# Mutational analysis of a minibinder against thioredoxin

The target is thioredoxin from Pedobacter antarcticus.

Target sequence: MQTSYIAEYPAYHPEAAIIEYLHPLLLNKKITIILGTWCSDCQRELPRFLKVIDHAGFPYDQLTIISVDQEKSPGEEMKEVPNFTRIPVFILTNTDGSELGRITEIPEISLEHDLLALIKK

Starting binder sequence: GLPKYMLFNAKTAKKFLKRNMGRLKNLSKQMRKHGFSEKDIKNFDESAKIMLKAQGINPDEYEVDDKEMTKSEVQELYFTFQIYQHPYLQNQ

Every structure and binding outcome described here is a prediction from a modeled interface, not a measurement.

(1) The starting design, as the first template, receives K to R at position 15, D to A at position 40 and N to T at position 91. Of the old residues, only D40 grazes the target, at S4. Together the mutations are predicted to be neutral for binding and are not kept. A40 brushes target I6 and T91 meets target Y60, contacts probably too peripheral to matter.

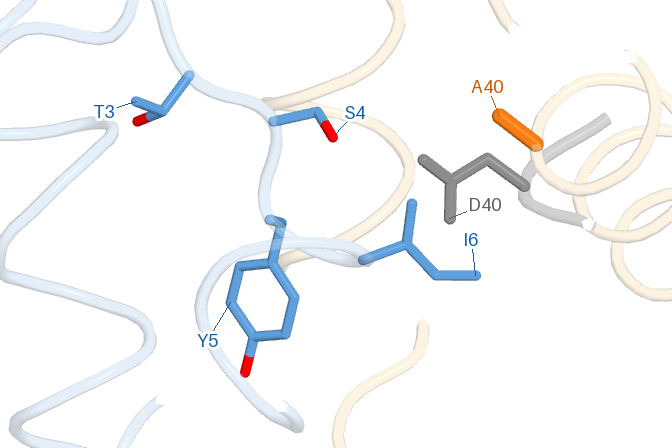
D to A at position 40 near target T3, S4, Y5 and I6, with the old side chain gray, the new one orange and target residues blue. In every panel, a dashed line is a polar contact in that particular model; the discussion ignores those that don't recur across predictions.

(2) N to T at position 91 is tried alone, replacing a residue without a stable target contact. On this prediction, it would make binding essentially no different. T91 again rests against target Y60, apparently burying too little surface to help.

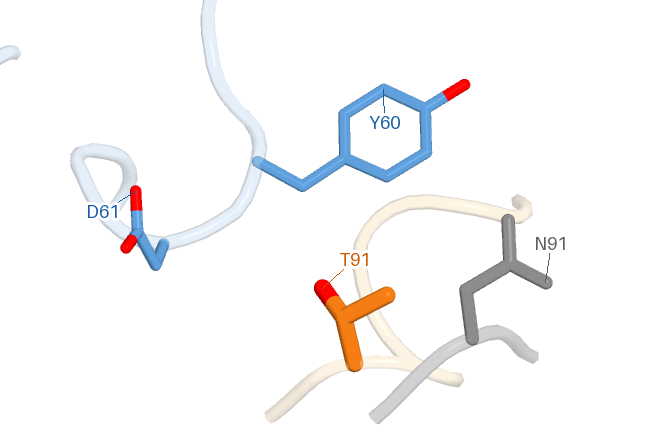
N to T at position 91, with target Y60 and D61.

(3) A change is made to the binder: E to A at position 76, where glutamate hydrogen bonds to target T37 and lies against T37 and W38. The predicted outcome for binding is no appreciable change. A76 retains only packing with T37, while binder D40 gains a hydrogen bond to target S4. The glutamate's bond seems dispensable.

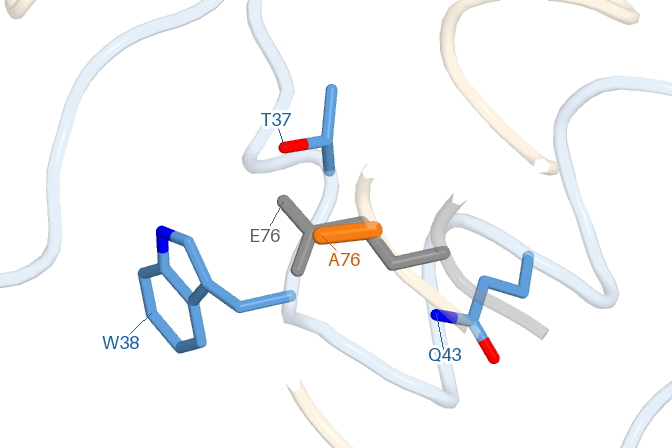
E to A at position 76, with target T37, W38 and Q43.

(4) This step combines E to W at position 76, F to L at position 79 and I to V at position 83. On the target, E76 contacts T37 and W38; F79 contacts T37, C42, Q43 and L46; and I83 contacts L35 and L46. The combination appears to impair modeled binding severely. W76 loses target W38, L79 loses C42 and L46, and V83 loses L35. Smaller side chains may underfill this largely hydrophobic patch, although the bulky tryptophan could also contribute.

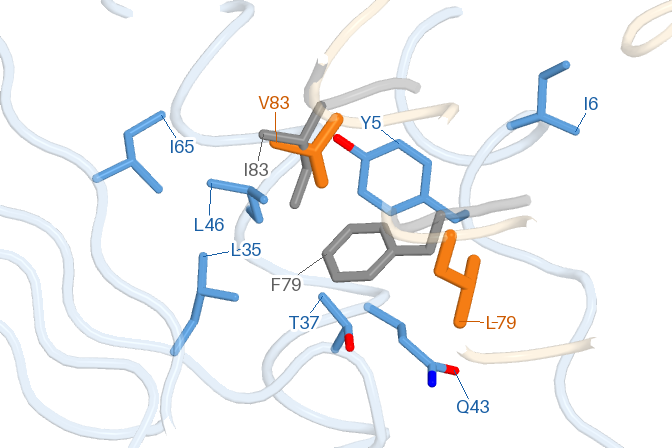
F to L at position 79 and I to V at position 83, with target Y5, L35, T37, Q43 and L46.

(5) The mutations are N to H at position 43, E to Q at position 76 and Q to G at position 92. N43 has no lasting contact, E76 bonds to target T37, and Q92 skims target Y60. The set is computed to be neutral for binding. H43 reaches target I6, and Q76 preserves the glutamate's contacts, suggesting that its charge is unnecessary.

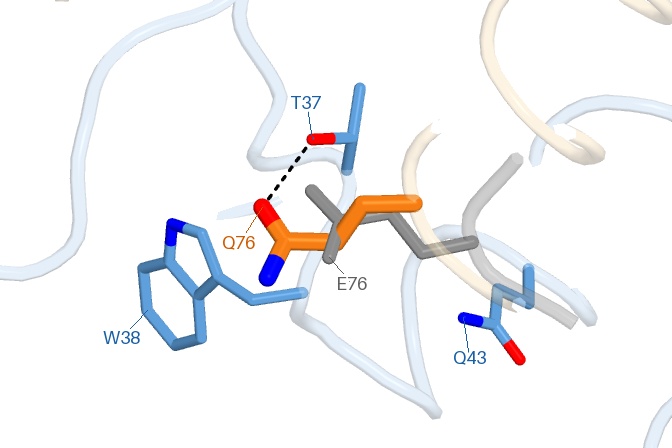
E to Q at position 76, with target T37, W38 and Q43.

(6) The template receives F to N at position 8, E to Y at position 76 and Y to L at position 88. F8 pairs backbones with target I65 and touches S67, E76 bonds to target T37, and Y88 sits among target Y60, L63 and I65. On this prediction, the mutations would make binding far weaker. The binder cannot be placed reliably, so lost aromatic packing is only a possible explanation.

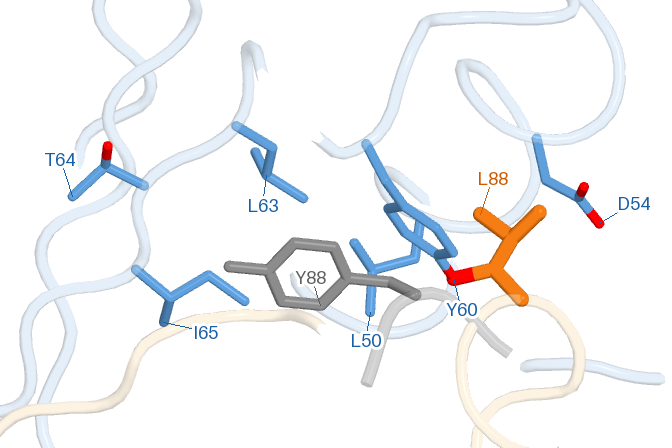
Y to L at position 88, with target Y60, L63 and I65.

(7) Three changes are made: N to Q at position 43, E to Q at position 76 and Y to F at position 88. N43 lacks a steady partner, while E76 and Y88 hydrogen bond to target T37 and the L63 backbone, respectively. The predicted outcome for binding is little change. Q43 meets target I6 and Q76 keeps its bond. F88 loses its bond but retains its packing, so the ring probably matters more than the hydroxyl.

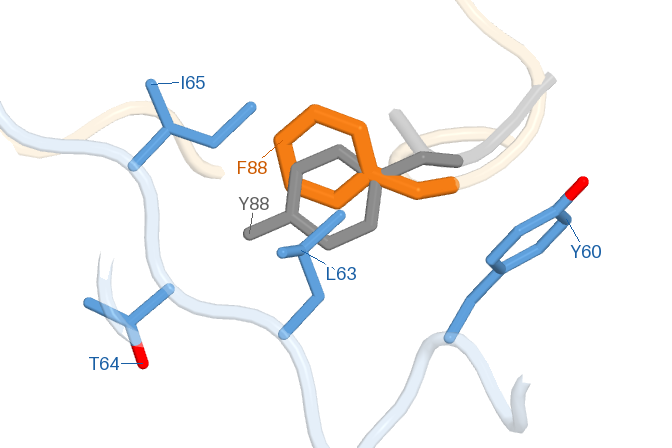
Y to F at position 88, with target Y60, L63, T64 and I65.

(8) Next come E to Y at position 76, Q to D at position 82 and P to S at position 87, replacing residues that touch target T37, I6 and Y60, respectively. They appear to impair modeled binding greatly. Y76 scarcely reaches T37, D82 moves to target Y5, and binder Y88 loses packing with target Y60 and L63. Bulk at 76, charge at 82 or loss of proline's rigidity could each be responsible.

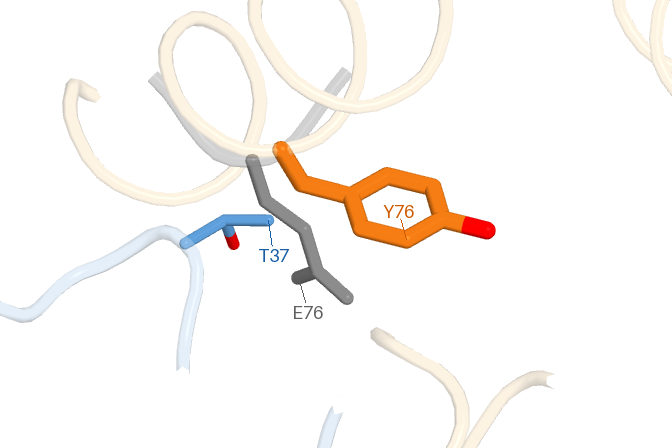
E to Y at position 76 near target T37, with the old binder overlaid on the new pose.

(9) F to L at position 8 replaces a ring lying against target I65 and S67. The mutation is predicted to be unfavorable for binding. L8 keeps those contacts and the backbone bond, but binder F79 and I83 lose target C42 and L35, respectively. The smaller residue may subtly alter how their helix is seated.

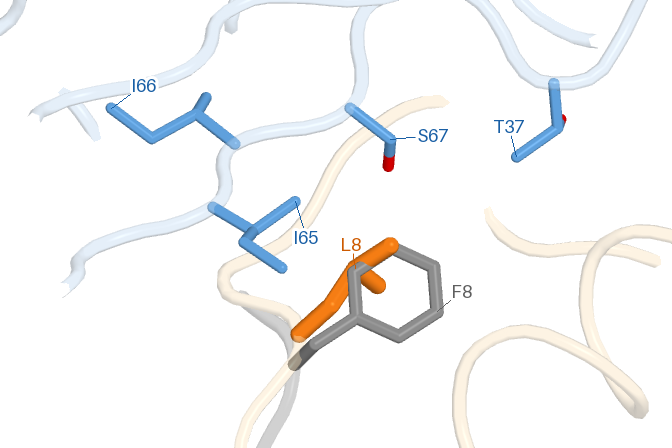
F to L at position 8, with target T37, I65, I66 and S67.

(10) E to D at position 76 shortens the side chain that meets target T37 and W38. On this prediction, it would leave binding about the same. D76 retains both partners and the hydrogen bond, so the extra length seems unnecessary.

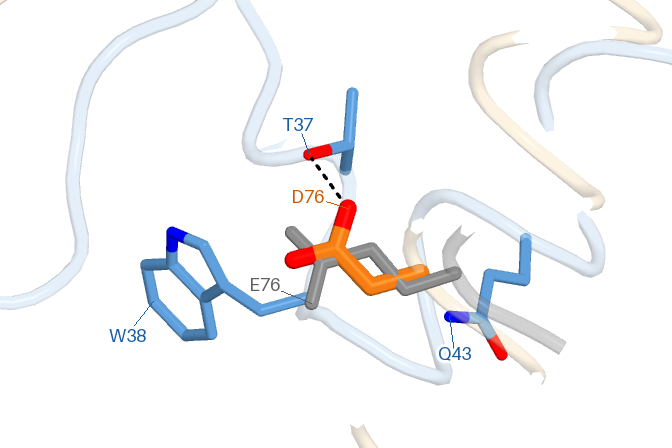
E to D at position 76, with target T37, W38 and Q43.

(11) A change is made to the binder: Y to F at position 78, which rests against target S4 and I6. The expected outcome for binding is no real change. F78 holds the same contacts, implying that the hydroxyl adds little.

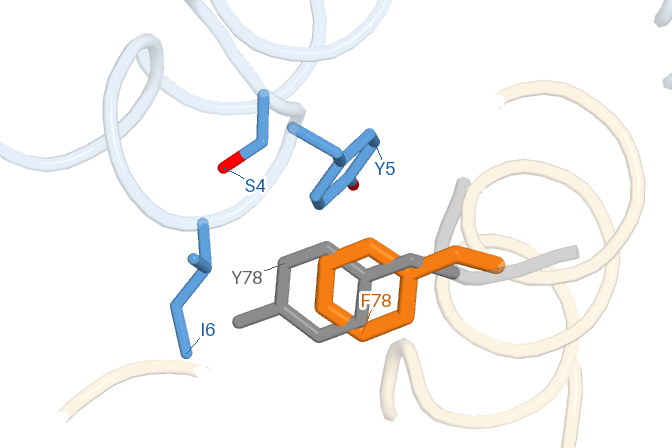
Y to F at position 78, with target S4, Y5 and I6.

(12) This step joins Y to M at position 78, F to L at position 79 and I to F at position 83. Y78 touches target S4 and I6, while F79 and I83 cover the patch around target L46. The mutations appear to impair modeled binding drastically. No dependable binding arrangement emerges, leaving no contacts to interpret, but hydrophobicity without matching shape seems insufficient.

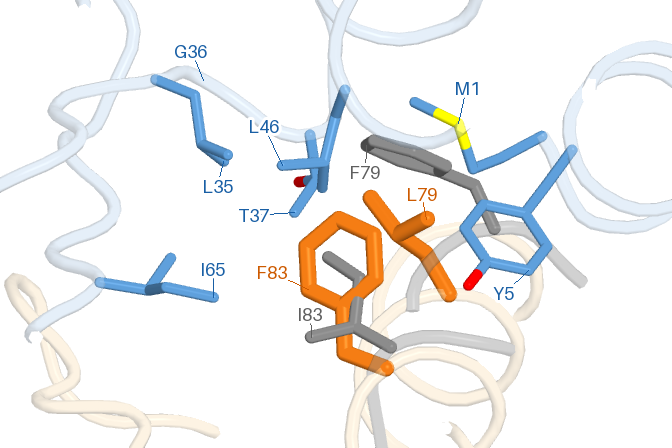
F to L at position 79 and I to F at position 83, with target L35, T37 and L46.

(13) The template, still the starting design, receives F to L at position 8, K to R at position 15 and Q to F at position 82. F8 contacts target I65 and S67, K15 has no regular partner, and Q82 touches target I6. The set is predicted to be favorable for binding and becomes the template. L8 keeps its contacts and R15 remains free, while F82 spans target I6, Y9, P47 and L50. Binder H86 loses its hydrogen bond to target D54. Covering this nonpolar surface with a ring plausibly helps, although F82 is not tested alone.

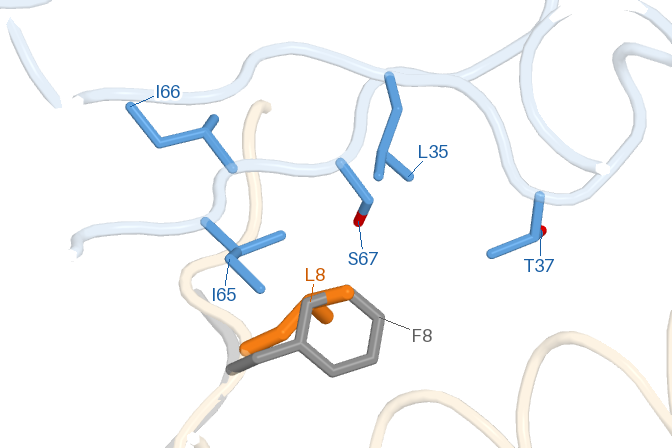
F to L at position 8, with target L35, T37, I65 and S67.

(14) The mutations are D to A at position 40, K to L at position 71 and Y to L at position 78. In this template D40 hydrogen bonds to target S4, K71 has no stable contact, and Y78 touches target I6. On this prediction, they would make binding weaker. A40 and L78 both meet I6, but the S4 bond disappears and binder F82 leaves target P47 and L50. Either loss could matter.

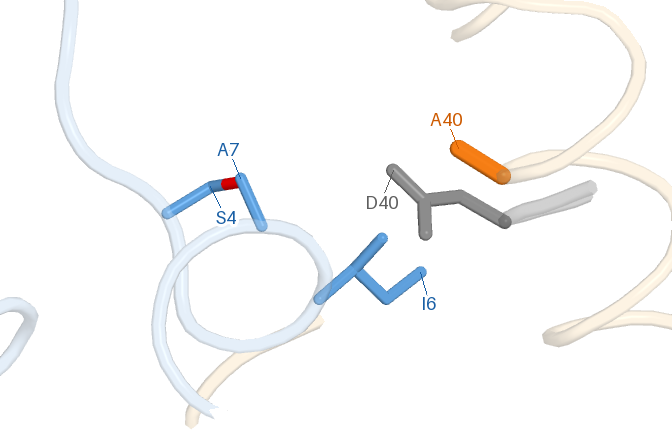
D to A at position 40, with target S4, I6 and A7.

(15) Three changes are made: L to V at position 8, Y to E at position 78 and Q to L at position 92. L8 touches target I65 and S67, Y78 touches target I6, and Q92 bonds to the target backbone at Y60 and L63. The predicted outcome for binding is a steep decline. V8 loses S67, L92 disengages, and E78 lies against target S4, Y5 and I6. Reduced packing, lost bonds and a charge beside nonpolar side chains may all contribute.

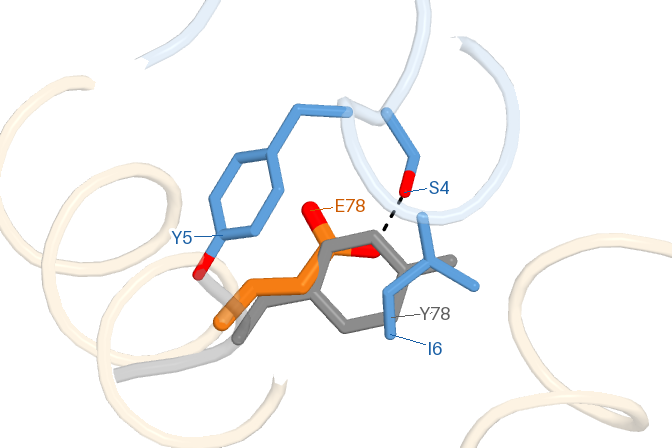
Y to E at position 78, with target S4, Y5 and I6.

(16) This step introduces K to I at position 4, G to A at position 35 and F to E at position 79. K4 grazes the target around D69, G35 has no steady partner, and F79 nestles among target T37, C42, Q43, L46 and P47. The set appears to impair modeled binding sharply. The binder shifts, I4 pairs backbones with target D69, and E79 keeps only Q43 of the ring's partners, turning toward target S4 and Y5. A carboxylate is probably too costly to bury where the ring sits.

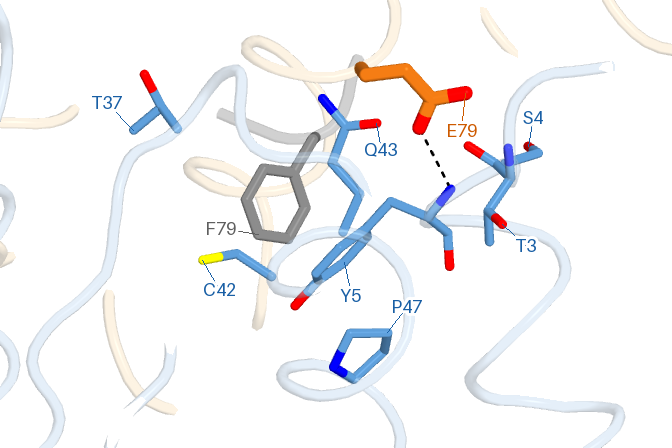
F to E at position 79, with target S4, Y5, T37, C42 and Q43.

(17) S to E at position 72 alters a helix residue with no persistent target contact. The mutation is predicted to be favorable for binding and joins the template. E72 also makes no steady contact, but binder Y5 gains a backbone hydrogen bond with target M78, and binder M6 meets target G75 and E76. The effect may be indirect, and the contacts do not reveal its cause.

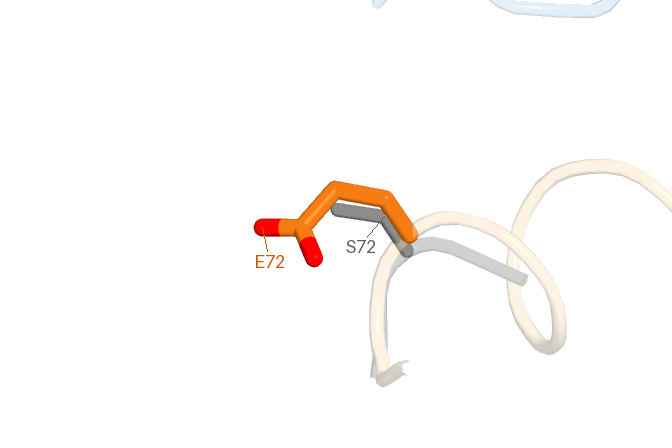
S to E at position 72, with no target residue near enough to draw.

(18) The template receives K to E at position 18, D to A at position 40 and Y to L at position 78. K18 has no stable partner, D40 skims target S4, I6 and A7, and Y78 lies against target Y5 and I6. On this prediction, the mutations would make binding weaker. A40 and L78 contact only I6, and binder F82 again leaves target P47 and L50. The echo of step 14 suggests that a ring at 78 helps position F82, although A40 is also common to both.

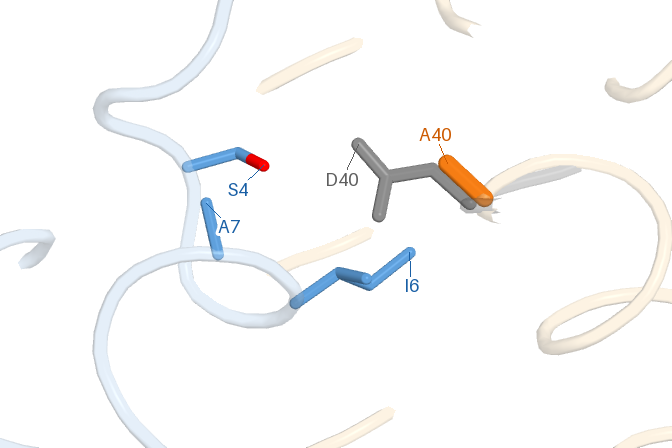
D to A at position 40, beside target S4, I6 and A7.

(19) Three changes are made: D to A at position 40, P to I at position 87 and N to T at position 91. D40 brushes target S4, I6 and A7, while P87 and N91 touch target Y60. The predicted outcome for binding is no clear change. The binder shifts, A40 disengages, I87 grazes target I65 and T91 keeps Y60. Gains and losses elsewhere may cancel.

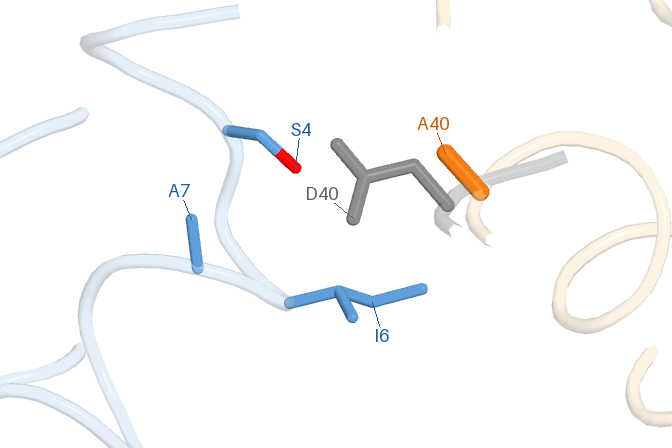
D to A at position 40, near target S4, I6 and A7.

The best design is that of step 17, which has a confidently modeled interface and is predicted to bind better than the start. It carries L8, R15, E72 and F82.

Final binder sequence: GLPKYMLLNAKTAKRFLKRNMGRLKNLSKQMRKHGFSEKDIKNFDESAKIMLKAQGINPDEYEVDDKEMTKEEVQELYFTFFIYQHPYLQNQ

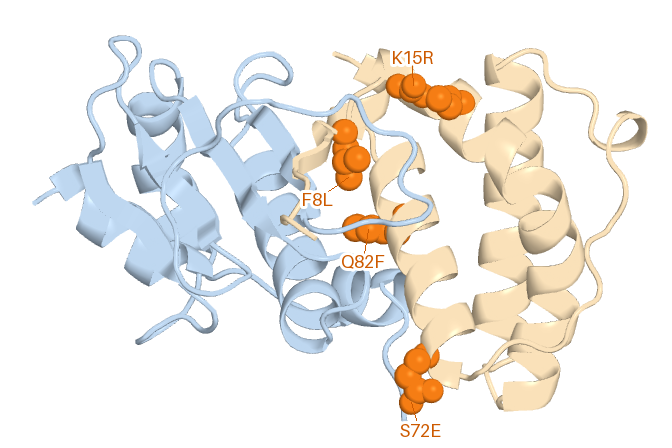
The final complex, with the target pale blue, the binder pale orange and side chains that differ from the start as orange spheres.

The predictions favor a binder whose residues 4 to 8 pair backbones with target I65, S67 and D69, and whose helix covers the nonpolar surface at target L35, L46, P47 and L50. On that helix they favor phenylalanine at 79 and 82, isoleucine at 83 and an aromatic ring at 78, with another ring at 88 against target Y60 and L63. Most of these preferences are inferred from combined mutations. Glutamate at binder position 72 helps on its own, whereas leucine at 8 is favored only in combination. Binder position 76 accepts E, D, Q or A, and the hydroxyls at 78 and 88 seem optional in the starting design. The predictions disfavor combinations that put acidic residues at 78, 79 or 82, place large rings at 76, reshape 79 and 83, or shrink position 8 further.